Nanobody designs against Streptomyces NAD-glutamate dehydrogenase

Target sequence, possibly a single domain of the enzyme: MTIAGVSPVGELVDVFVIYEDGTPAHMQVLAGTEPMLSRPGAFVSRAEYGERVRELREGTAARVAELEAADEAHHRADYDALRAAGVAEDSARRLSGYGGA

Starting nanobody: EVQLVESGGGLVQAGGSLRLSCAASGSTVESAIMRWYRQAPGKQRELVASIFSAGLTIYVDSVKGRFTISRDNAENTLYLQMNSLKPEDTAVYYCWDRPNPDSDEHYWGQGTQVTVSS

Modelled complex:
């Protein structure tokens, strides 16, 4: 709503929120307004909003790493079993999906 | 210079309580973003709780309802009250401080050991 619309009277400013459930939110409001939150939370600075987003990203990265390590451990166990049964190394890798040393 | 000194760790029986302290110097805790992290053997360091300048507190699900993050501006100290402790809470606990939210500077304490026996 820029060329065909009418720009708001006054300046739009960024507002940052962290809700009590931990959800970060970013919105724009007219300067001088005091928006009401529909859920419990707090208005925070841009820097605090950014730190909350970083917290969430760290948690997600850690979870992915954990799942990947578990998957590789299963592949390793299958490989070890095949080798113990006398299957050649390259065949055991192919059948198990294990790519490590 | 900013220094963070944790204390209050120790050995406790399951179901027990501990209060960790993080005394800050060279910065004030009142307007900071502060956190507690923990690291169990063989695991990555994980967030436990955060407190923001407006007083909003955030907890990971595994500690919600059992742990309380708080600060005392007069003592310039961050706290973690840990109740109903479980063996899986065993870890080194670290204080983290970003004294000025508008700056990228942040600091770590040296950690305090918490061991929960069954």
């Amino acid at each position: 709503m820029t060329i065909a619309g009418v720009s708001p009277v006054g300046e739009l400013v960024d507002v940052f929120v962290i809700y009590e459930d931990g959800t970060p939110a970013h919105m724009q409001v007219l300067a001088g307004t005091e928006p009401m939150l529909s859920r419990p939370g707090a208005f925070v600075s841009r820097a605090e909003y950014g730190e909350r987003v970083r917290e969430l990203r760290e948690g997600t990265a850690a979870r992915v790493a954990e799942l990947e390590a578990a998957d590789e451990a299963h592949h390793r166990a299958d490989y070890d079993a095949l080798r113990a049964a006398g299957v050649a190394e390259d065949s055991a890798r192919r059948l198990s999906g294990y790519g490590g040393a | 210079e900013v220094q963070l000194v944790e204390s209050g760790g120790g050995l406790v029986q399951a179901g027990g309580s501990l209060r960790l302290s993080c005394a800050a110097s060279g910065s004030t805790v009142e307007s900071a973003i502060m956190r507690w992290y923990r690291q169990a053997p063989g695991k990555q360091r994980e967030l436990v709780a955060s407190i923001f300048s407006a007083g909003l507190t955030i907890y990971v699900d595994s500690v919600k309802g059992r742990f309380t993050i708080s600060r005392d501006n007069a003592e310039n100290t961050l706290y973690l009250q840990m109740n109903s402790l479980k063996p899986e809470d065993t870890a080194v606990y670290y204080c983290w401080d970003r004294p000025n939210p508008d700056s990228d500077e942040h600091y770590w304490g040296q950690g305090t050991q918490v061991t929960v026996s069954s």

The site centers on a helical stretch of the target carrying Glu48, Glu51, Arg52 and Glu55, with Ile18 on a nearby strand. Numbering runs sequentially along each chain, without an antibody scheme. All structures and binding effects here are computed, not measured.

The first design changes the binder's arginine 35 to tyrosine, leucine 56 to tryptophan, arginine 98 to asparagine and proline 101 to arginine. Arg35 forms salt bridges with target Glu51 and Glu55, Leu56 rests on Ile18 and Glu20, Arg98 pairs with Glu51, and Pro101 grazes Ala47 and Glu48. Against the starting nanobody, the result is predicted to be a far poorer binder. No reliable pose emerges. Lost salt bridges may contribute, but no single change can be blamed.

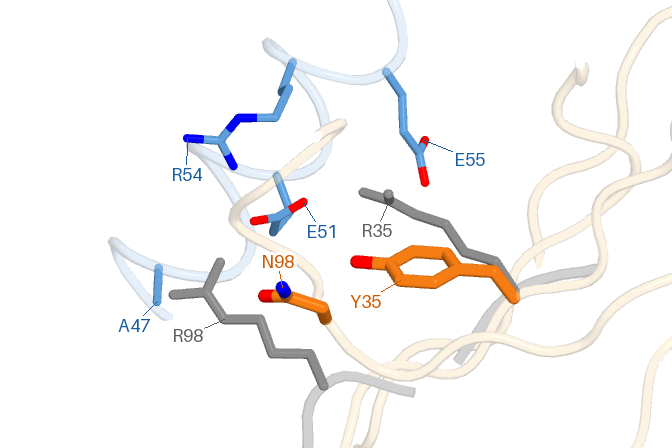
Arginine 35 to tyrosine and arginine 98 to asparagine, overlaid on the earlier pose near target Glu51 and Glu55, with old side chains gray, new ones orange and target residues blue. Each close-up shows one of several predicted models, with close polar atoms joined by dashes; the text goes by what most predictions agree on, which may be fewer bonds.

Design 2 changes only leucine 56 to lysine, at the CDR2 contact with target Ile18 and Glu20. This seems to diminish predicted affinity sharply, and the placement becomes uncertain. Ile18 probably needs a nonpolar partner more than Glu20 needs a countercharge.

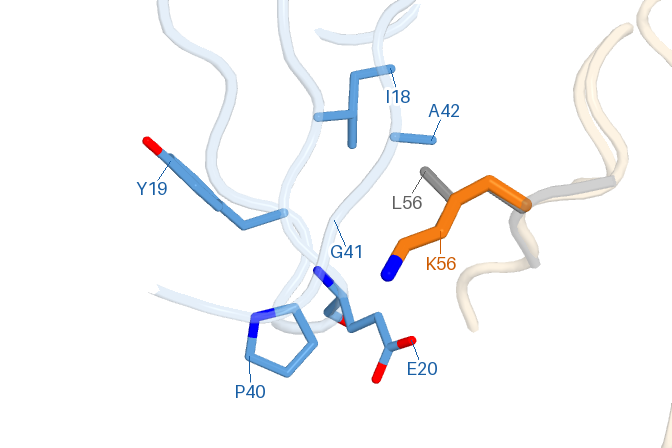
Leucine 56 to lysine, overlaid on the earlier pose near target Ile18 and Glu20.

Design 3 changes alanine 32 to isoleucine in CDR1, where alanine makes no lasting contact. The prediction classes it as affinity-enhancing, and it becomes the current lead. Ile32 brushes target Ala47 and Glu48, so its longer nonpolar side chain may help by reaching the helix.

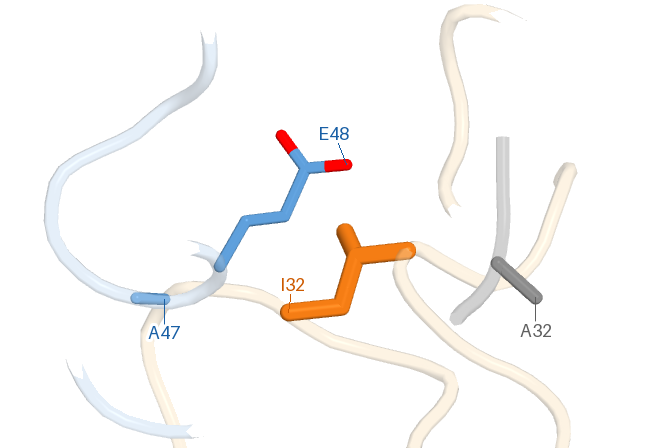
Alanine 32 to isoleucine, with target Ala47 and Glu48.

Design 4 changes arginine 98 to tyrosine in CDR3. The arginine lies against target Glu51 and forms a salt bridge with it, but also sits near the like-charged Arg54. Against the current lead, this is predicted to give a poorer binder. Its pose is unresolved, perhaps because the salt bridge matters in this setting.

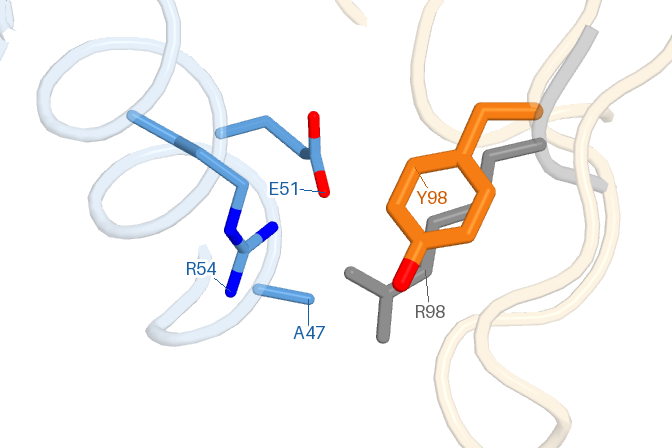
Arginine 98 to tyrosine, with target Glu51 and Arg54.

Design 5 changes isoleucine 33 to asparagine, replacing a CDR1 side chain that rests on target Glu48 and Glu51. Predicted affinity falls. Asn33 keeps only the Glu51 contact, and the lost packing may account for the drop.

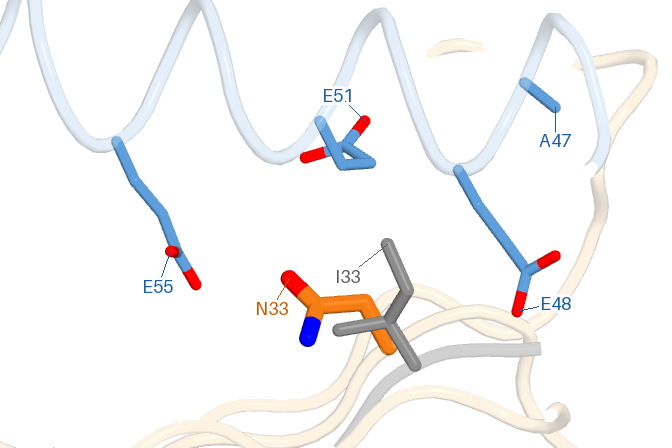
Isoleucine 33 to asparagine, with target Glu48 and Glu51.

Design 6 combines isoleucine 33 to valine, arginine 35 to lysine, serine 50 to arginine and phenylalanine 52 to leucine. On the target, Ile33 touches Glu48 and Glu51, Arg35 bridges Glu51 and Glu55, Ser50 hydrogen-bonds to Glu55, and Phe52 lies against Ile18, Glu48 and Arg52. The computed effect is strongly affinity-reducing. There is no dependable pose, and with so much of the interface altered, the cause stays open.

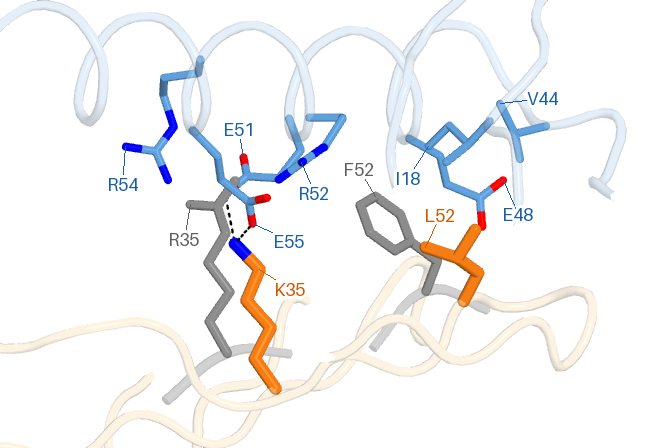
Arginine 35 to lysine and phenylalanine 52 to leucine, with target Ile18, Glu48, Glu51, Arg52 and Glu55.

Design 7 takes arginine 35 to lysine alone. Besides its salt bridges, this CDR1 arginine hydrogen-bonds to the backbone of target Glu51. The change is predicted to make a better binder, which becomes the current lead. Lys35 keeps the salt bridges and packs against both Glu51 and Glu55, though the backbone bond goes and binder Arg98 loses its packing on Glu51. The slimmer cation may fit between the glutamates more easily.

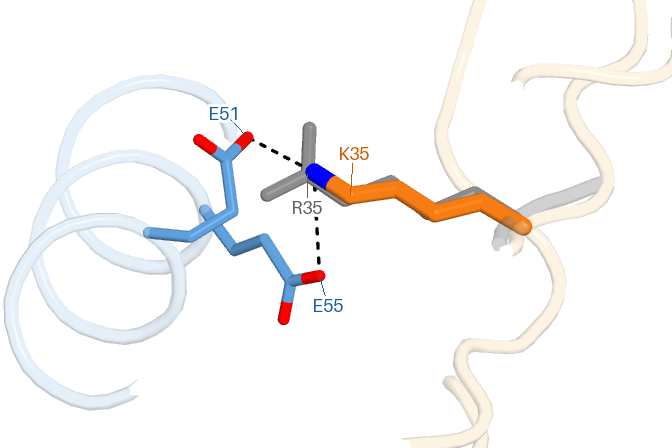
Arginine 35 to lysine, with target Glu51 and Glu55.

Design 8 changes serine 53 to arginine in CDR2, where the serine has side-chain and backbone hydrogen bonds to target Glu48. Predicted affinity seems essentially intact, and the lead stays. Arg53 retains only the backbone bond. Meanwhile binder Ala54 gains a backbone bond to Glu48 and binder Ile58 meets target Arg52, possibly offsetting the loss.

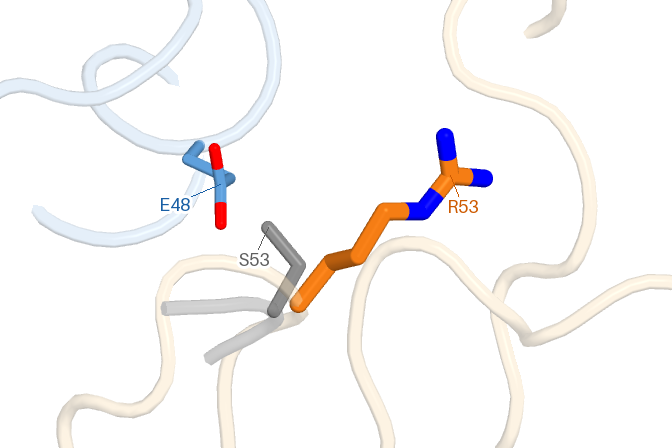
Serine 53 to arginine, with target Glu48.

Design 9 tries isoleucine 33 to asparagine with Lys35 now present, and Ile33 still touching target Glu48 and Glu51. It is classed as affinity-neutral in the prediction and is not kept. Asn33 again touches only Glu51, and Lys35 loses its packing there. However, binder Ile32, Ile58 and Arg98 settle against target Ala47, Arg52 and Glu51, respectively, which may compensate. The cost of this change appears to depend on its neighbors.

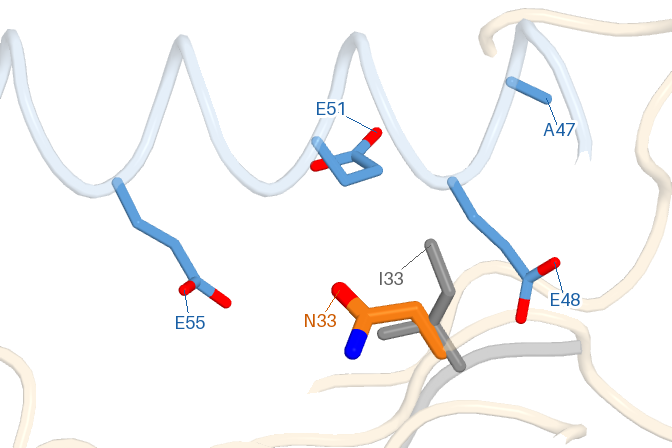
Isoleucine 33 to asparagine, with target Ala47, Glu48 and Glu51.

Design 10 changes alanine 54 to proline in CDR2, where the alanine lightly contacts target Ala42, Phe43 and Glu48. Against the current lead, the model predicts a far poorer binder and finds no convincing pose. Proline restricts the backbone and lacks an amide hydrogen, which could disrupt the loop beside Glu48.

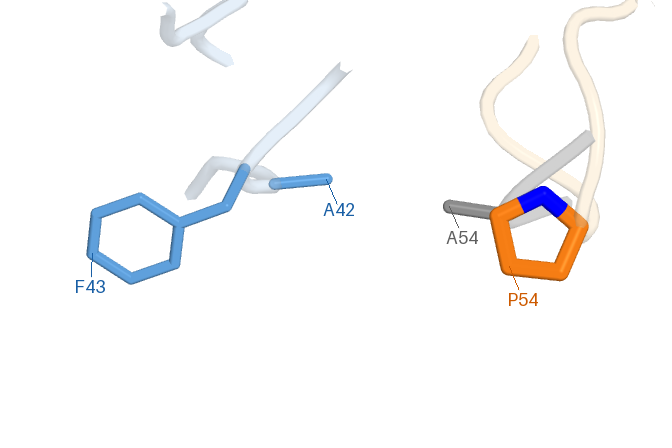
Alanine 54 to proline, overlaid on the earlier pose near target Ala42 and Phe43.

Design 11 combines lysine 35 to arginine, phenylalanine 52 to tryptophan, leucine 56 to alanine and isoleucine 58 to leucine. Lys35 pairs with target Glu51 and Glu55, Phe52 covers Ile18, Glu48 and Arg52, Leu56 meets Ile18 and Glu20, and Ile58 skims the Ile18 to Gly22 stretch and Arg52. Predicted affinity drops steeply, with no settled pose. Reshaped packing around Ile18 is a possible cause, though these changes cannot be separated.

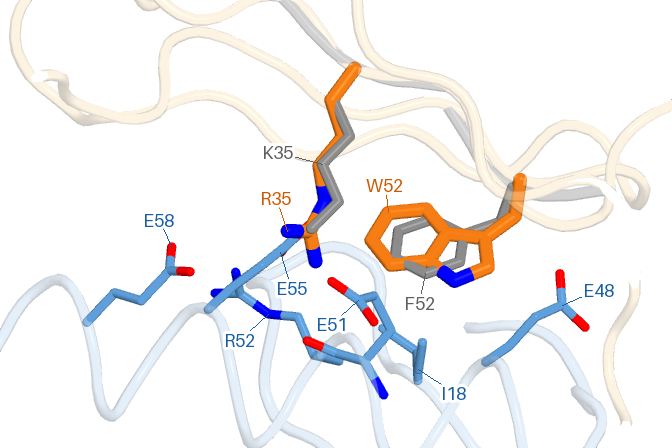
Phenylalanine 52 to tryptophan and lysine 35 to arginine, overlaid on the earlier pose near target Ile18, Glu51, Arg52 and Glu55.

Design 12 changes serine 50 to lysine, replacing a CDR2 hydrogen bond to target Glu55. The prediction is strongly affinity-reducing, and the pose is doubtful. Despite the complementary charge, a long side chain may be crowded here or repelled by target Arg52.

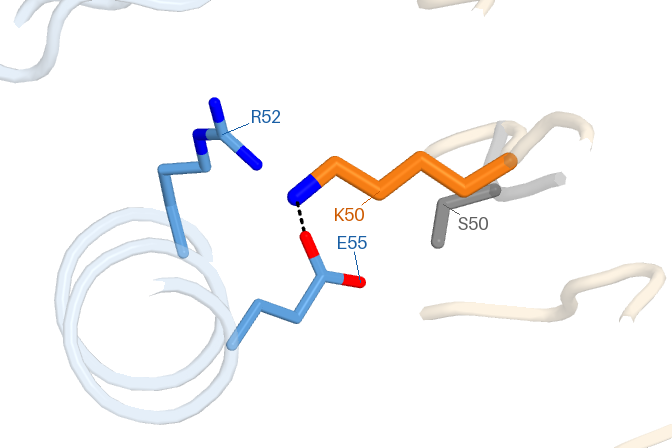
Serine 50 to lysine, with target Arg52 and Glu55.

Design 13 changes alanine 54 to valine, at the light contact with target Ala42, Phe43 and Glu48. This is predicted to leave a much poorer binder, without a trustworthy placement. Taken with the proline result, it suggests a tight spot with little room for bulk.

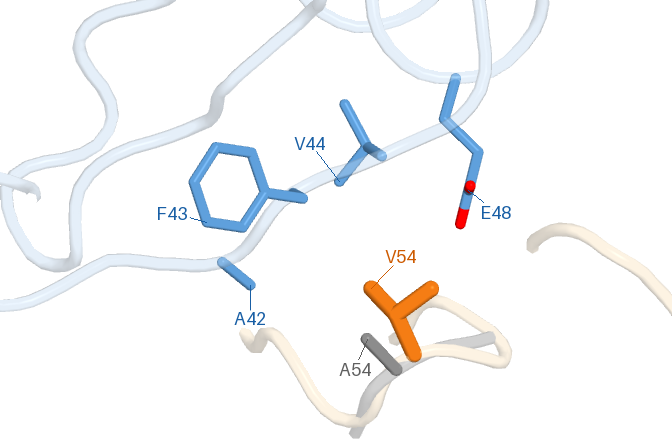
Alanine 54 to valine, overlaid on the earlier pose near target Ala42, Phe43, Val44 and Glu48.

Design 14 combines isoleucine 33 to asparagine, serine 53 to arginine, leucine 56 to valine and arginine 98 to tyrosine. On the target, Ile33 touches Glu48 and Glu51, Ser53 bonds to Glu48, Leu56 meets Ile18 and Glu20, and Arg98 pairs with Glu51 near Arg54. Together the changes seem to enhance predicted affinity, and all enter the current lead.

Asn33 and Tyr98 now rest on target Glu51, Arg53 packs against Glu48 while keeping the backbone bond, and Val56 retains Ile18. Binder Ile32, Tyr37 and Phe52 add packing on target Ala47, Glu58 and Glu51, respectively. Broader packing and relief of the repulsion near Arg54 may outweigh the lost salt bridge. No single change earns the credit: those at 33, 53 and 98 brought no gain alone, and Val56 is untested by itself.

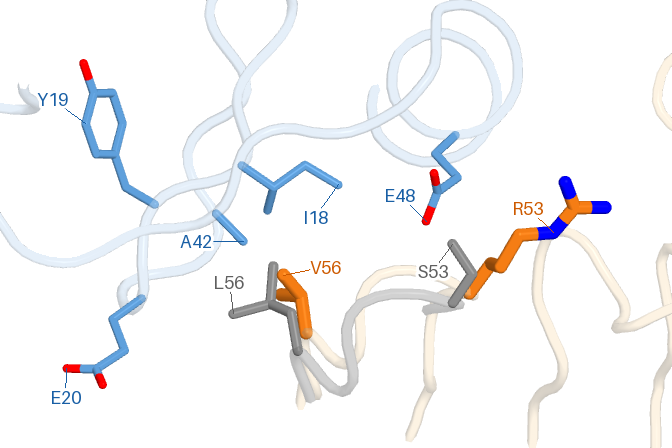
Leucine 56 to valine and serine 53 to arginine, with target Ile18, Glu20 and Glu48.

Design 15 changes lysine 35 to glycine, removing the side chain that bridges target Glu51 and Glu55. The computed result is strongly affinity-reducing, and no clear pose remains. These glutamates probably need a positive partner.

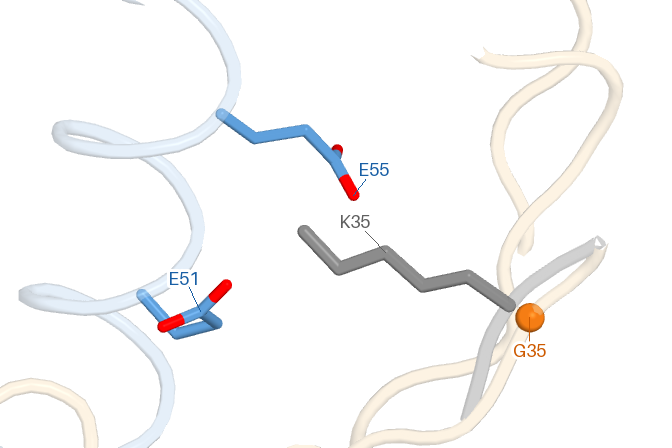
Lysine 35 to glycine, overlaid on the earlier pose near target Glu51 and Glu55.

Design 16 combines valine 29 to phenylalanine, lysine 35 to arginine, alanine 54 to serine and valine 56 to leucine. Val29 has no regular partner, Lys35 bridges target Glu51 and Glu55, Ala54 touches Val44 and bonds through its backbone to Glu48, and Val56 meets Ile18. Against the current lead, this is predicted to be a far poorer binder. Phe29 also finds no partner, Arg35 keeps the salt bridges, Ser54 trades Val44 packing for another bond to Glu48, and Leu56 adds Glu20. Packing on Glu51 by binder Trp96 and position 35 disappears, but the contacts hardly explain so large a drop.

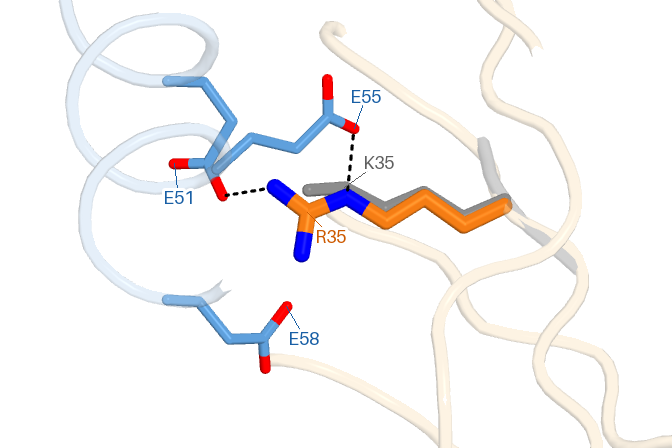
Lysine 35 to arginine, with target Glu51, Glu55 and Glu58.

Design 17 changes isoleucine 32 to arginine, where the isoleucine lies against target Ala47 and Glu48. Predicted affinity diminishes greatly, and the pose becomes unreliable. This patch seems to suit nonpolar packing better than a long, charged side chain.

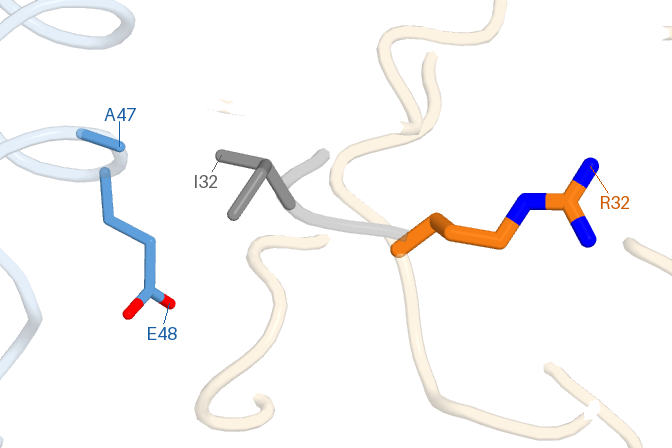
Isoleucine 32 to arginine, overlaid on the earlier pose near target Ala47 and Glu48.

The best overall is design 14, carrying Ile32, Asn33, Lys35, Arg53, Val56 and Tyr98. It is predicted to bind far better than the starting nanobody, with moderate confidence in the modelled interface.

Final sequence: EVQLVESGGGLVQAGGSLRLSCAASGSTVESINMKWYRQAPGKQRELVASIFRAGVTIYVDSVKGRFTISRDNAENTLYLQMNSLKPEDTAVYYCWDYPNPDSDEHYWGQGTQVTVSS

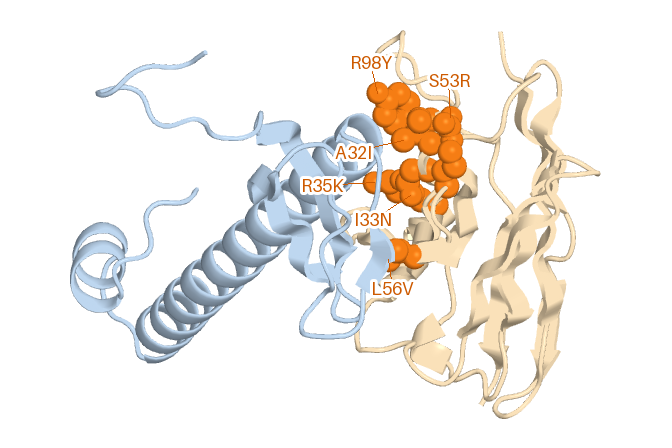
The final complex, with the target pale blue, the binder pale orange and side chains that differ from the start as orange spheres.

The predictions favor a positive charge at binder position 35, preferably lysine, facing target Glu51 and Glu55, with a small hydrogen-bonding serine at 50. They favor nonpolar packing from Ile32 on target Ala47 and Glu48, and from Phe52 and Val56 around Ile18. Position 54 does best as alanine, with the backbone at 53 and 54 bonding to target Glu48. Binder Phe52, Trp96 and Tyr98 give Glu51 aromatic neighbors, though Tyr98, Asn33 and Arg53 are favored only in combination, together with Val56. The predictions argue against glycine at 35, proline or valine at 54, and long positive side chains at 32, 50 or 56, even though each of those positions lies near a target glutamate.